Sequence variants of a minibinder against 4'-phosphopantetheinyl transferase

The target was a 4'-phosphopantetheinyl transferase from Bacillaceae.

Target sequence: MSQIPMERQERVRRYVREEDAIRSLCGSLLTQYVIWKELKAVNFSYSYNKYGKPFVSEFPSFHYNLSHSHNWVVCATDDNEVGIDIEKIKDIDLGIAERFFTPSEFAEIQRKSSFEQIACFYEYWTMKESYIKALGKGLSIPLNSFCIREENGEYQTIDQNSKLYFFNQLYLDNEYKLAVCSKKKIIDIKVQYVNMENFNKIYQTKSSTILF

Starting binder sequence: MIRVIVFLGDVVQVFARDDPVNAPVVDLIRAGLDLVLTRGVPLSEVRARMGSADDDVDSDGLTYFDRRLDAYERDR

A model of the two together, with the target as the first chain:
């Protein structure tokens, strides 16, 4: 078996770390922009729940959730708990769905044609992850401990306390799946796009106070 | 009302270029990146200096998806 030389493996790992860092720092910028835009807050404190999920201490009824994958960084906000997950569609061993999803969810994937199964997998994956993130309990919730079902064109699930959670799938481009999860029925979602100029607005007020 | 805010564009390509962009926020991200990659400052600390937190990754920079996929592949 041939092996990639160690020097090349280290260079590949460095490029991956750079991209991951860029996405994470862009997520930080997006979160600050969103808090500024929604709350008109420039200086605020984060607290963390016991599972490590951050929230803005000064505005406890403001909820947000961040997700990023490859080319995209997205943030969801609401006055109730919210989760969002975006994933680039890649070839994957569907055995992961058999292991981590419920039997009925795996059966739904298997009913699709072979070329639709991967996309269907990422629909469920993003919905399940968005639910975990809305709860804010991290990996303590097994993905097969709840089942997402479609009823009358809406995806939903019931948590351990018999509370309903609802999902909406959003389109950004053909290579990605994107899901939002909420405690309330999702009637409408406002999608907004931001660019470098939008980020500059907050940093015109903060740039003299950020010390690296 | 749920809002979804999307950063427009290829986020990696925008910040990985050497050319100056007339956007001071790009210089801020590049400075933060230098701290992480060149000086070894933990990514979580750079995020804290920016007054922010990222809940899509753990302290090691791994998403929940990454952790579940890694676990699946180890157990196969």
């Amino acid at each position: 078996m041939s092996q990639i030389p160690m020097e090349r493996q280290e260079r590949v790992r460095r490029y991956v770390r750079e991209e991951d860092a860029i996405r994470s720092l862009c997520g930080s910028l997006l979160t600050q922009y969103v808090i500024w835009k929604e709350l008109k807050a420039v200086n605020f404190s984060y607290s963390y729940n016991k599972y490590g999920k951050p929230f803005v201490s000064e505005f406890p009824s403001f909820h947000y959730n961040l997700s990023h994958s490859h080319n995209w960084v997205v943030c969801a906000t609401d006055d109730n708990e919210v989760g969002i997950d975006i994933e680039k569609i890649k070839d994957i061993d569907l055995g992961i769905a058999e292991r981590f999803f419920t039997p009925s969810e795996f059966a739904e994937i298997q009913r699709k044609s072979s070329f639709e199964q991967i996309a269907c997998f990422y629909e469920y994956w993003t919905m399940k992850e968005s639910y975990i993130k809305a709860l804010g309990k991290g990996l303590s919730i097994p993905l097969n401990s709840f089942c997402i079902r479609e009823e009358n064109g809406e995806y939903q699930t019931i948590d351990q306390n018999s509370k309903l959670y609802f999902f909406n799938q959003l389109y950004l481009d053909n290579e990605y799946k994107l899901a939002v999860c909420s405690k309330k029925k999702i009637i409408d979602i406002k999608v907004q796009y931001v660019n470098m100029e939008n980020f500059n607005k907050i940093y015109q007020t903060k740039s003299s106070t950020i010390l690296f | 009302m749920i809002r979804v805010i999307v950063f427009l564009g290829d986020v990696v390509q925008v910040f990985a270029r050497d050319d100056p962009v007339n956007a001071p926020v790009v210089d801020l991200i590049r400075a933060g990146l230098d701290l992480v990659l060149t000086r070894g400052v933990p990514l979580s600390e750079v995020r804290a200096r920016m007054g922010s937190a990222d809940d899509d990754v753990d302290s090691d920079g791994l998403t929940y998806f990454d952790r579940r996929l890694d676990a699946y592949e180890r157990d196969r």

All structures and changes in binding described here were computed, and none was measured.

Predicted binding after L33F was weaker. In the binder's first helix, leucine had rested against target A21 and I22, whereas phenylalanine met target E18 instead. The ring probably fitted this helical surface less well, and the starting binder remained the parent sequence.

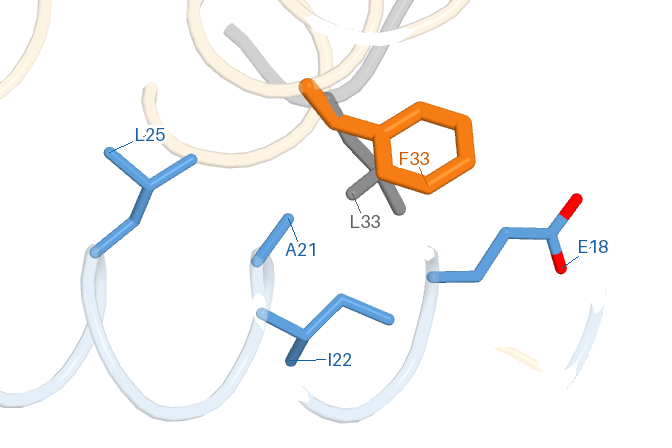
L33F beside target E18, A21, I22 and L25, with the old side chain gray, the new one orange and target residues blue. Only one of the repeated predictions is pictured each time, with dashes for its possible hydrogen bonds; the text goes by what most predictions agree on, which may be fewer bonds.

When I5V/V25A/S59D was introduced, modelled binding improved. Binder V5 kept the strand's contacts with target L30, V34 and V194. Binder A25 gave up several contacts, including target Y203, which neighboring binder P24 picked up, while position 59 had no lasting contact before or after. These contacts did not explain the gain or single out a mutation. All three were carried forward.

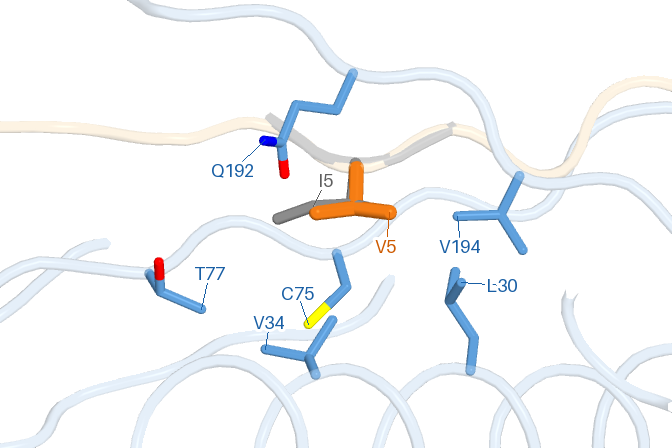
I5V among target L30, V34, C75, T77, Q192 and V194.

The next design tried V4S, and binding rose in the model. Valine had occupied a hydrophobic pocket formed by target A76, I84, L170 and I189. Serine instead hydrogen-bonded to target T77, while binder V5 moved into the pocket and binder R3 paired with the backbone of target K190. The strand had apparently slid by one residue, giving serine a polar partner while keeping the pocket filled. This design became the parent sequence.

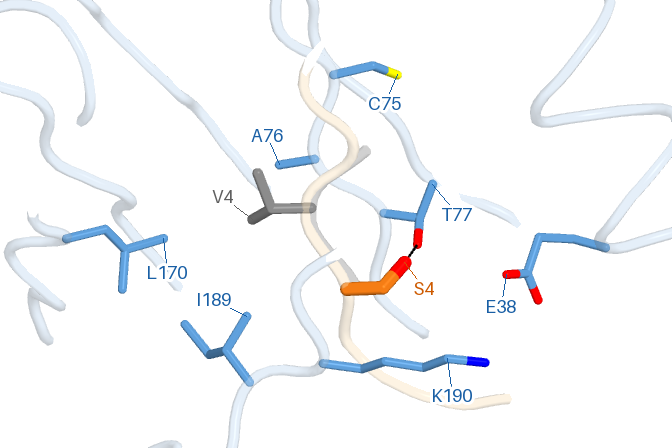
V4S with target E38, A76, T77, L170, I189 and K190.

Binding after L8I was predicted to be weaker. Isoleucine kept the backbone hydrogen bond to target V73 and the contact with F199, but traded packing against target V73, V194 and N195 for L30. Branching nearer the backbone may have suited the site less well, despite similar hydrophobicity. Leucine stayed.

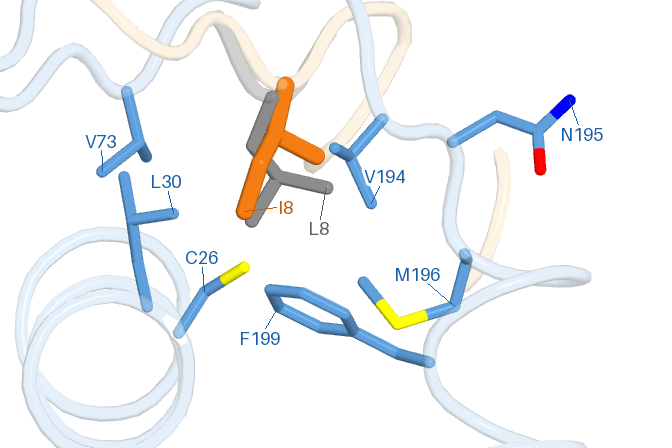
L8I among target L30, V73, V194, N195 and F199.

Introducing R3F into the parent sequence weakened computed binding. Arginine had formed a salt bridge with target D78. Phenylalanine lost it and reached into the pocket at target I84 and L170, while binder V5 lost contacts there. The ring seemed to compete for a site already filled, and it was not kept.

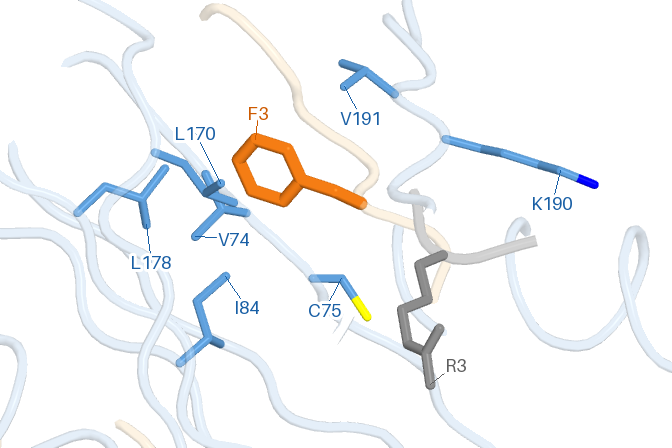
R3F near target V74, I84, L170, L178 and V191, with the old binder laid onto the new pose.

With D60Y, binding held about steady in the model. This loop position already touched target R14, and tyrosine added target Y15. Elsewhere the binder gained packing against target F212 but lost a salt bridge to R99, so the changes may have offset each other. The parent sequence kept aspartate.

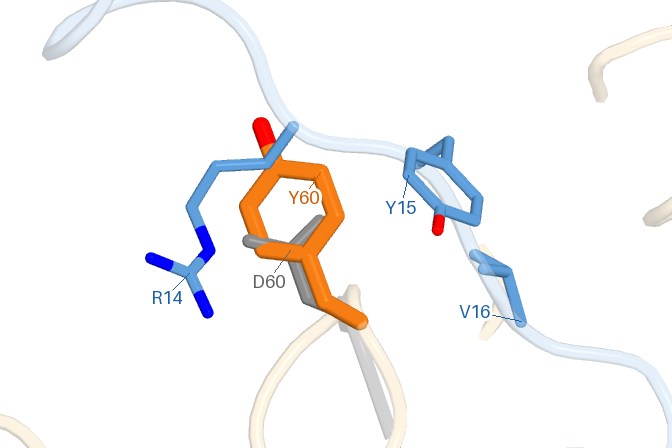
D60Y next to target R14, Y15 and V16.

Predicted binding after L8R was much weaker. Arginine lay against target W72, giving up leucine's packing and its backbone bond to target V73. Binder R3 and S4 also lost backbone pairing, which suggested that a charge in this largely nonpolar site unsettled the whole strand. The mutation was dropped.

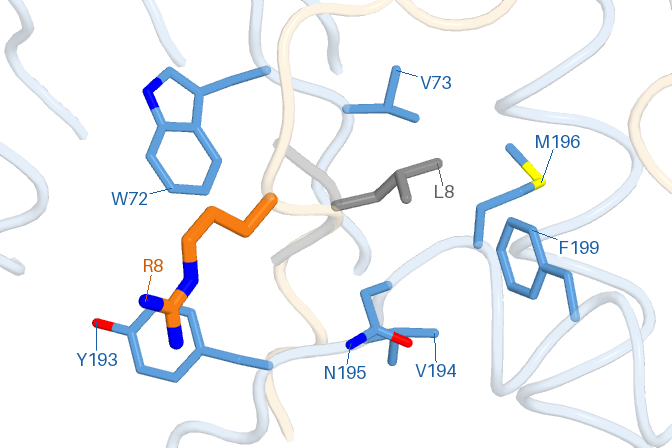
L8R with target W72, V73, V194, N195 and F199.

When Q13H/L33Y/Y72N was introduced, predicted binding fell sharply. In the parent sequence, the Q13 backbone had bonded to target N71, binder L33 had touched target A21, I22 and L25, and binder Y72 had hydrogen-bonded to target D93 while lying along G95, I96 and R99. The new design could not be placed reliably on the target, so neither its contacts nor the mutation responsible could be identified. None was kept.

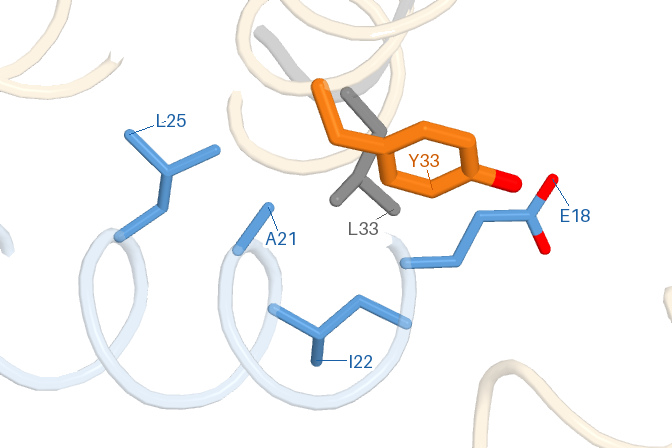
L33Y near target E18, A21, I22 and L25.

Another design tried M1N/S4N/L62E, and modelled binding dropped. Binder N1 only grazed target D79, and binder E62 lost leucine's contact with target R14 despite their opposite charges. Binder N4 kept its backbone pairing but exchanged serine's side-chain bond to target T77 for bonds to E38 and Q192. The losses may have outweighed the new bonds, though the three effects could not be separated. The parent sequence was unchanged.

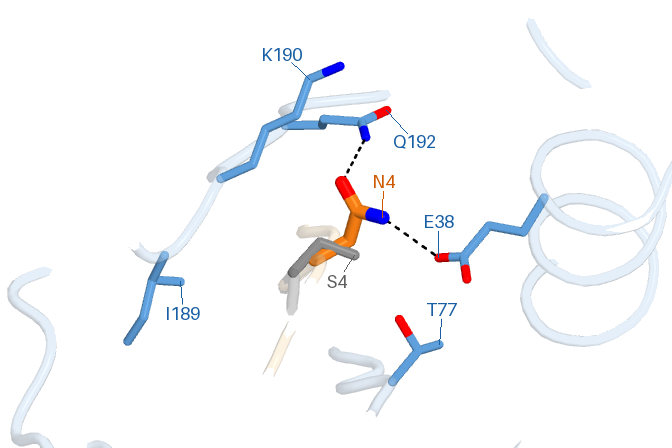
S4N among target E38, T77, I189, K190 and Q192.

Binding after V46Y was computed to be far weaker. Both side chains, in the binder's second helix, touched target L25, but nearby binder L43 and M50 lost contact with target S24 and S28, respectively. The bulky ring may have wedged the helix away from the target. Valine was retained.

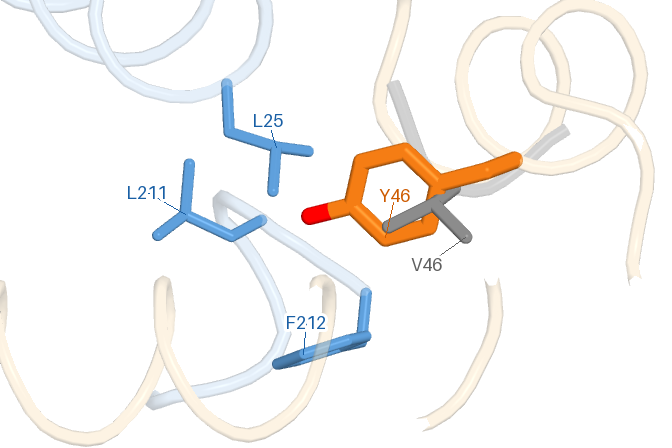
V46Y beside target L25, L211 and F212.

Placing A25W in the parent sequence left predicted binding essentially unchanged. Alanine, in the first helix, had touched only target F199. Tryptophan also reached target L29, M196, N200 and Y203 and hydrogen-bonded to the M196 backbone. The site appeared to have room for a large residue, yet the added contacts brought no clear benefit, and alanine stayed.

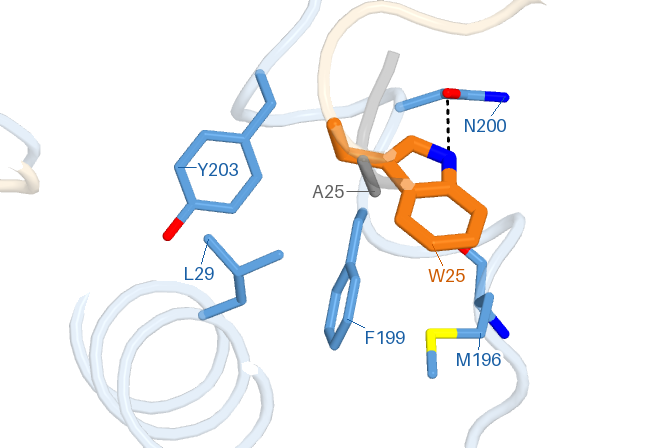
A25W with target L29, M196, F199, N200 and Y203.

With L8P, binding dropped steeply in the model. Leucine's packing and its backbone bond to target V73 disappeared, as did backbone pairing at binder R3 and S4. Proline lacks an amide hydrogen and restricts the backbone, which probably disrupted the strand. The design was set aside.

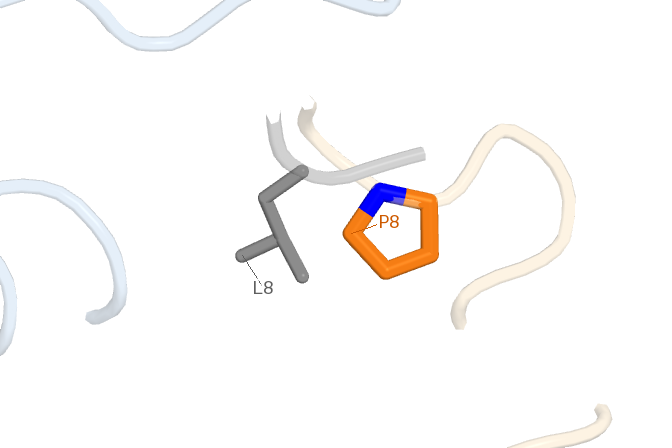
L8P, with the old binder laid onto the new pose and no target residue close enough to be drawn.

Predicted binding after F15L was stronger. In the loop following the strand, phenylalanine had touched target I22, C26 and M196, and leucine kept only I22. Meanwhile binder L8 gained target C26, and binder V21 gained contact with target E197 and a backbone bond to N200. The smaller side chain may have let its surroundings settle more favorably, although some other contacts were lost. F15L joined the parent sequence.

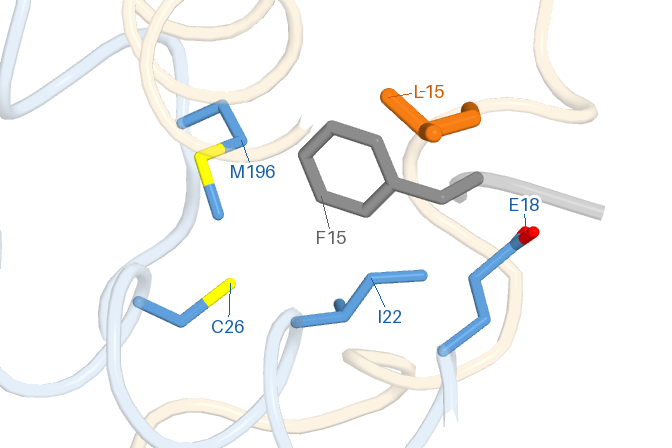
F15L near target E18, I22, C26 and M196.

When L28A/Y64R/F65Y was introduced, modelled binding weakened. Binder A28 lost leucine's contacts with target Y203 and L211. In the third helix, binder R64 gained a salt bridge to target E129 but lost G138, and binder Y65 gained a hydrogen bond to target Y122 but lost I92. The polar gains apparently did not repay the lost packing, though no single mutation could be blamed. All three were dropped.

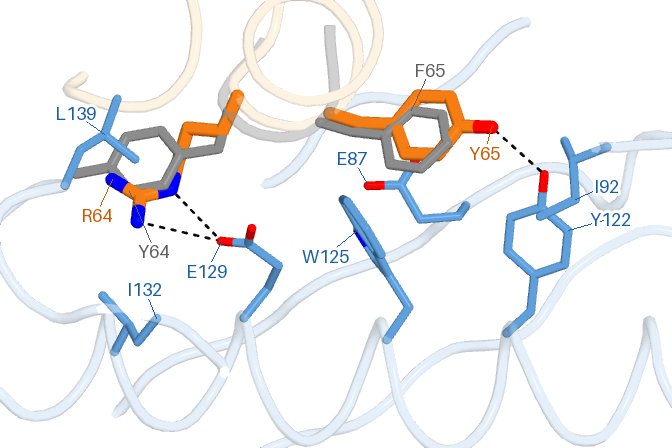
F65Y and Y64R among target E87, I92, Y122, W125, E129 and L139.

R47S was tried next, and computed binding fell. Arginine, in the second helix, had hydrogen-bonded to target S24, whereas serine bonded to target S28. In the following loop, binder G51 and D56 lost bonds to target Q32 and the H68 backbone, respectively. The longer side chain may have helped position that loop, and it was retained.

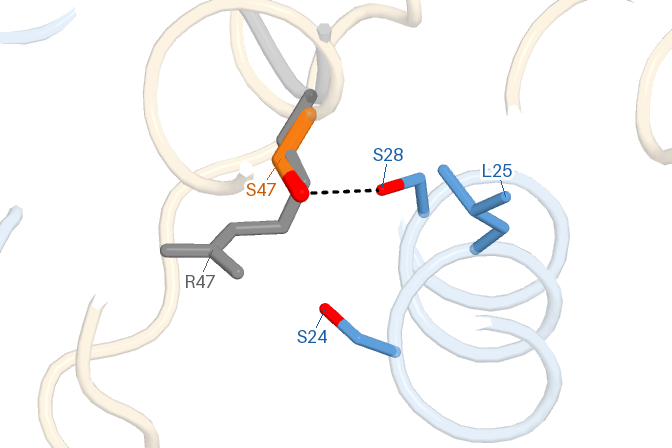
R47S beside target S24, L25 and S28.

Binding after D10T/G51A/T63N was predicted to be much weaker. Of these loop residues, binder T10 kept its backbone bond to target N71, binder A51 kept those to target Q32 and Y46, and position 63 still only brushed the target. Binder L8 and V12 lost contacts, but others appeared elsewhere, so the contacts did not explain so large a fall. The parent sequence stood.

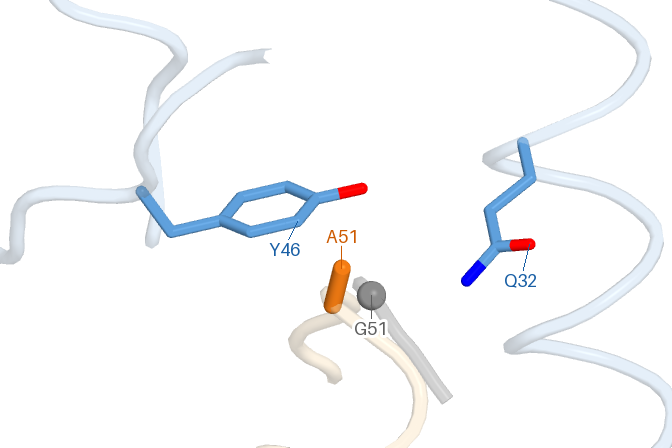
G51A with target Q32 and Y46.

The best design overall carried V4S/I5V/F15L/V25A/S59D. It was predicted to bind far better than the starting binder, and its interface was modelled with confidence.

Final binder sequence: MIRSVVFLGDVVQVLARDDPVNAPAVDLIRAGLDLVLTRGVPLSEVRARMGSADDDVDDDGLTYFDRRLDAYERDR

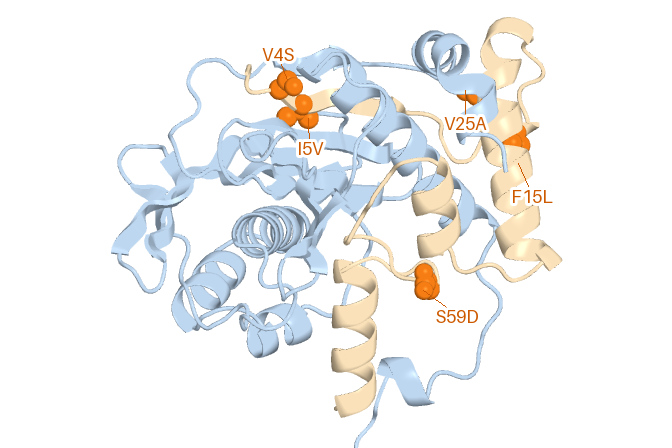
The whole final complex, with the target pale blue, the binder pale orange and the side chains that differ from the start as orange spheres.

The predictions favored a binder whose residues 3 to 8 paired with the target backbone on both sides, along V73 to T77 and K190 to V194. The preferred arrangement put binder R3 against target D78, a small polar serine at position 4 against target T77, and hydrophobic binder V5, V6 and F7 on nonpolar surfaces. Binder position 8 favored leucine over isoleucine, and by a wide margin over arginine or proline. A phenylalanine at position 3, apparently competing with V5, was best avoided.

Along the target helix bearing I22 and L25, the predictions favored moderate aliphatic side chains over aromatic rings: leucine at binder positions 15 and 33, and valine at 46. Arginine was preferred to serine at binder position 47, while large rings at 25 and 60 were tolerated without clear gain. The best design also retained binder L28 against target Y203, a salt bridge from binder D56 to target K133, and the aromatic face of binder Y64, F65 and Y72, although none of these was tested alone. Overall, the predictions rewarded intact strand pairing and side chains that fitted their sites more than added bulk or extra contacts.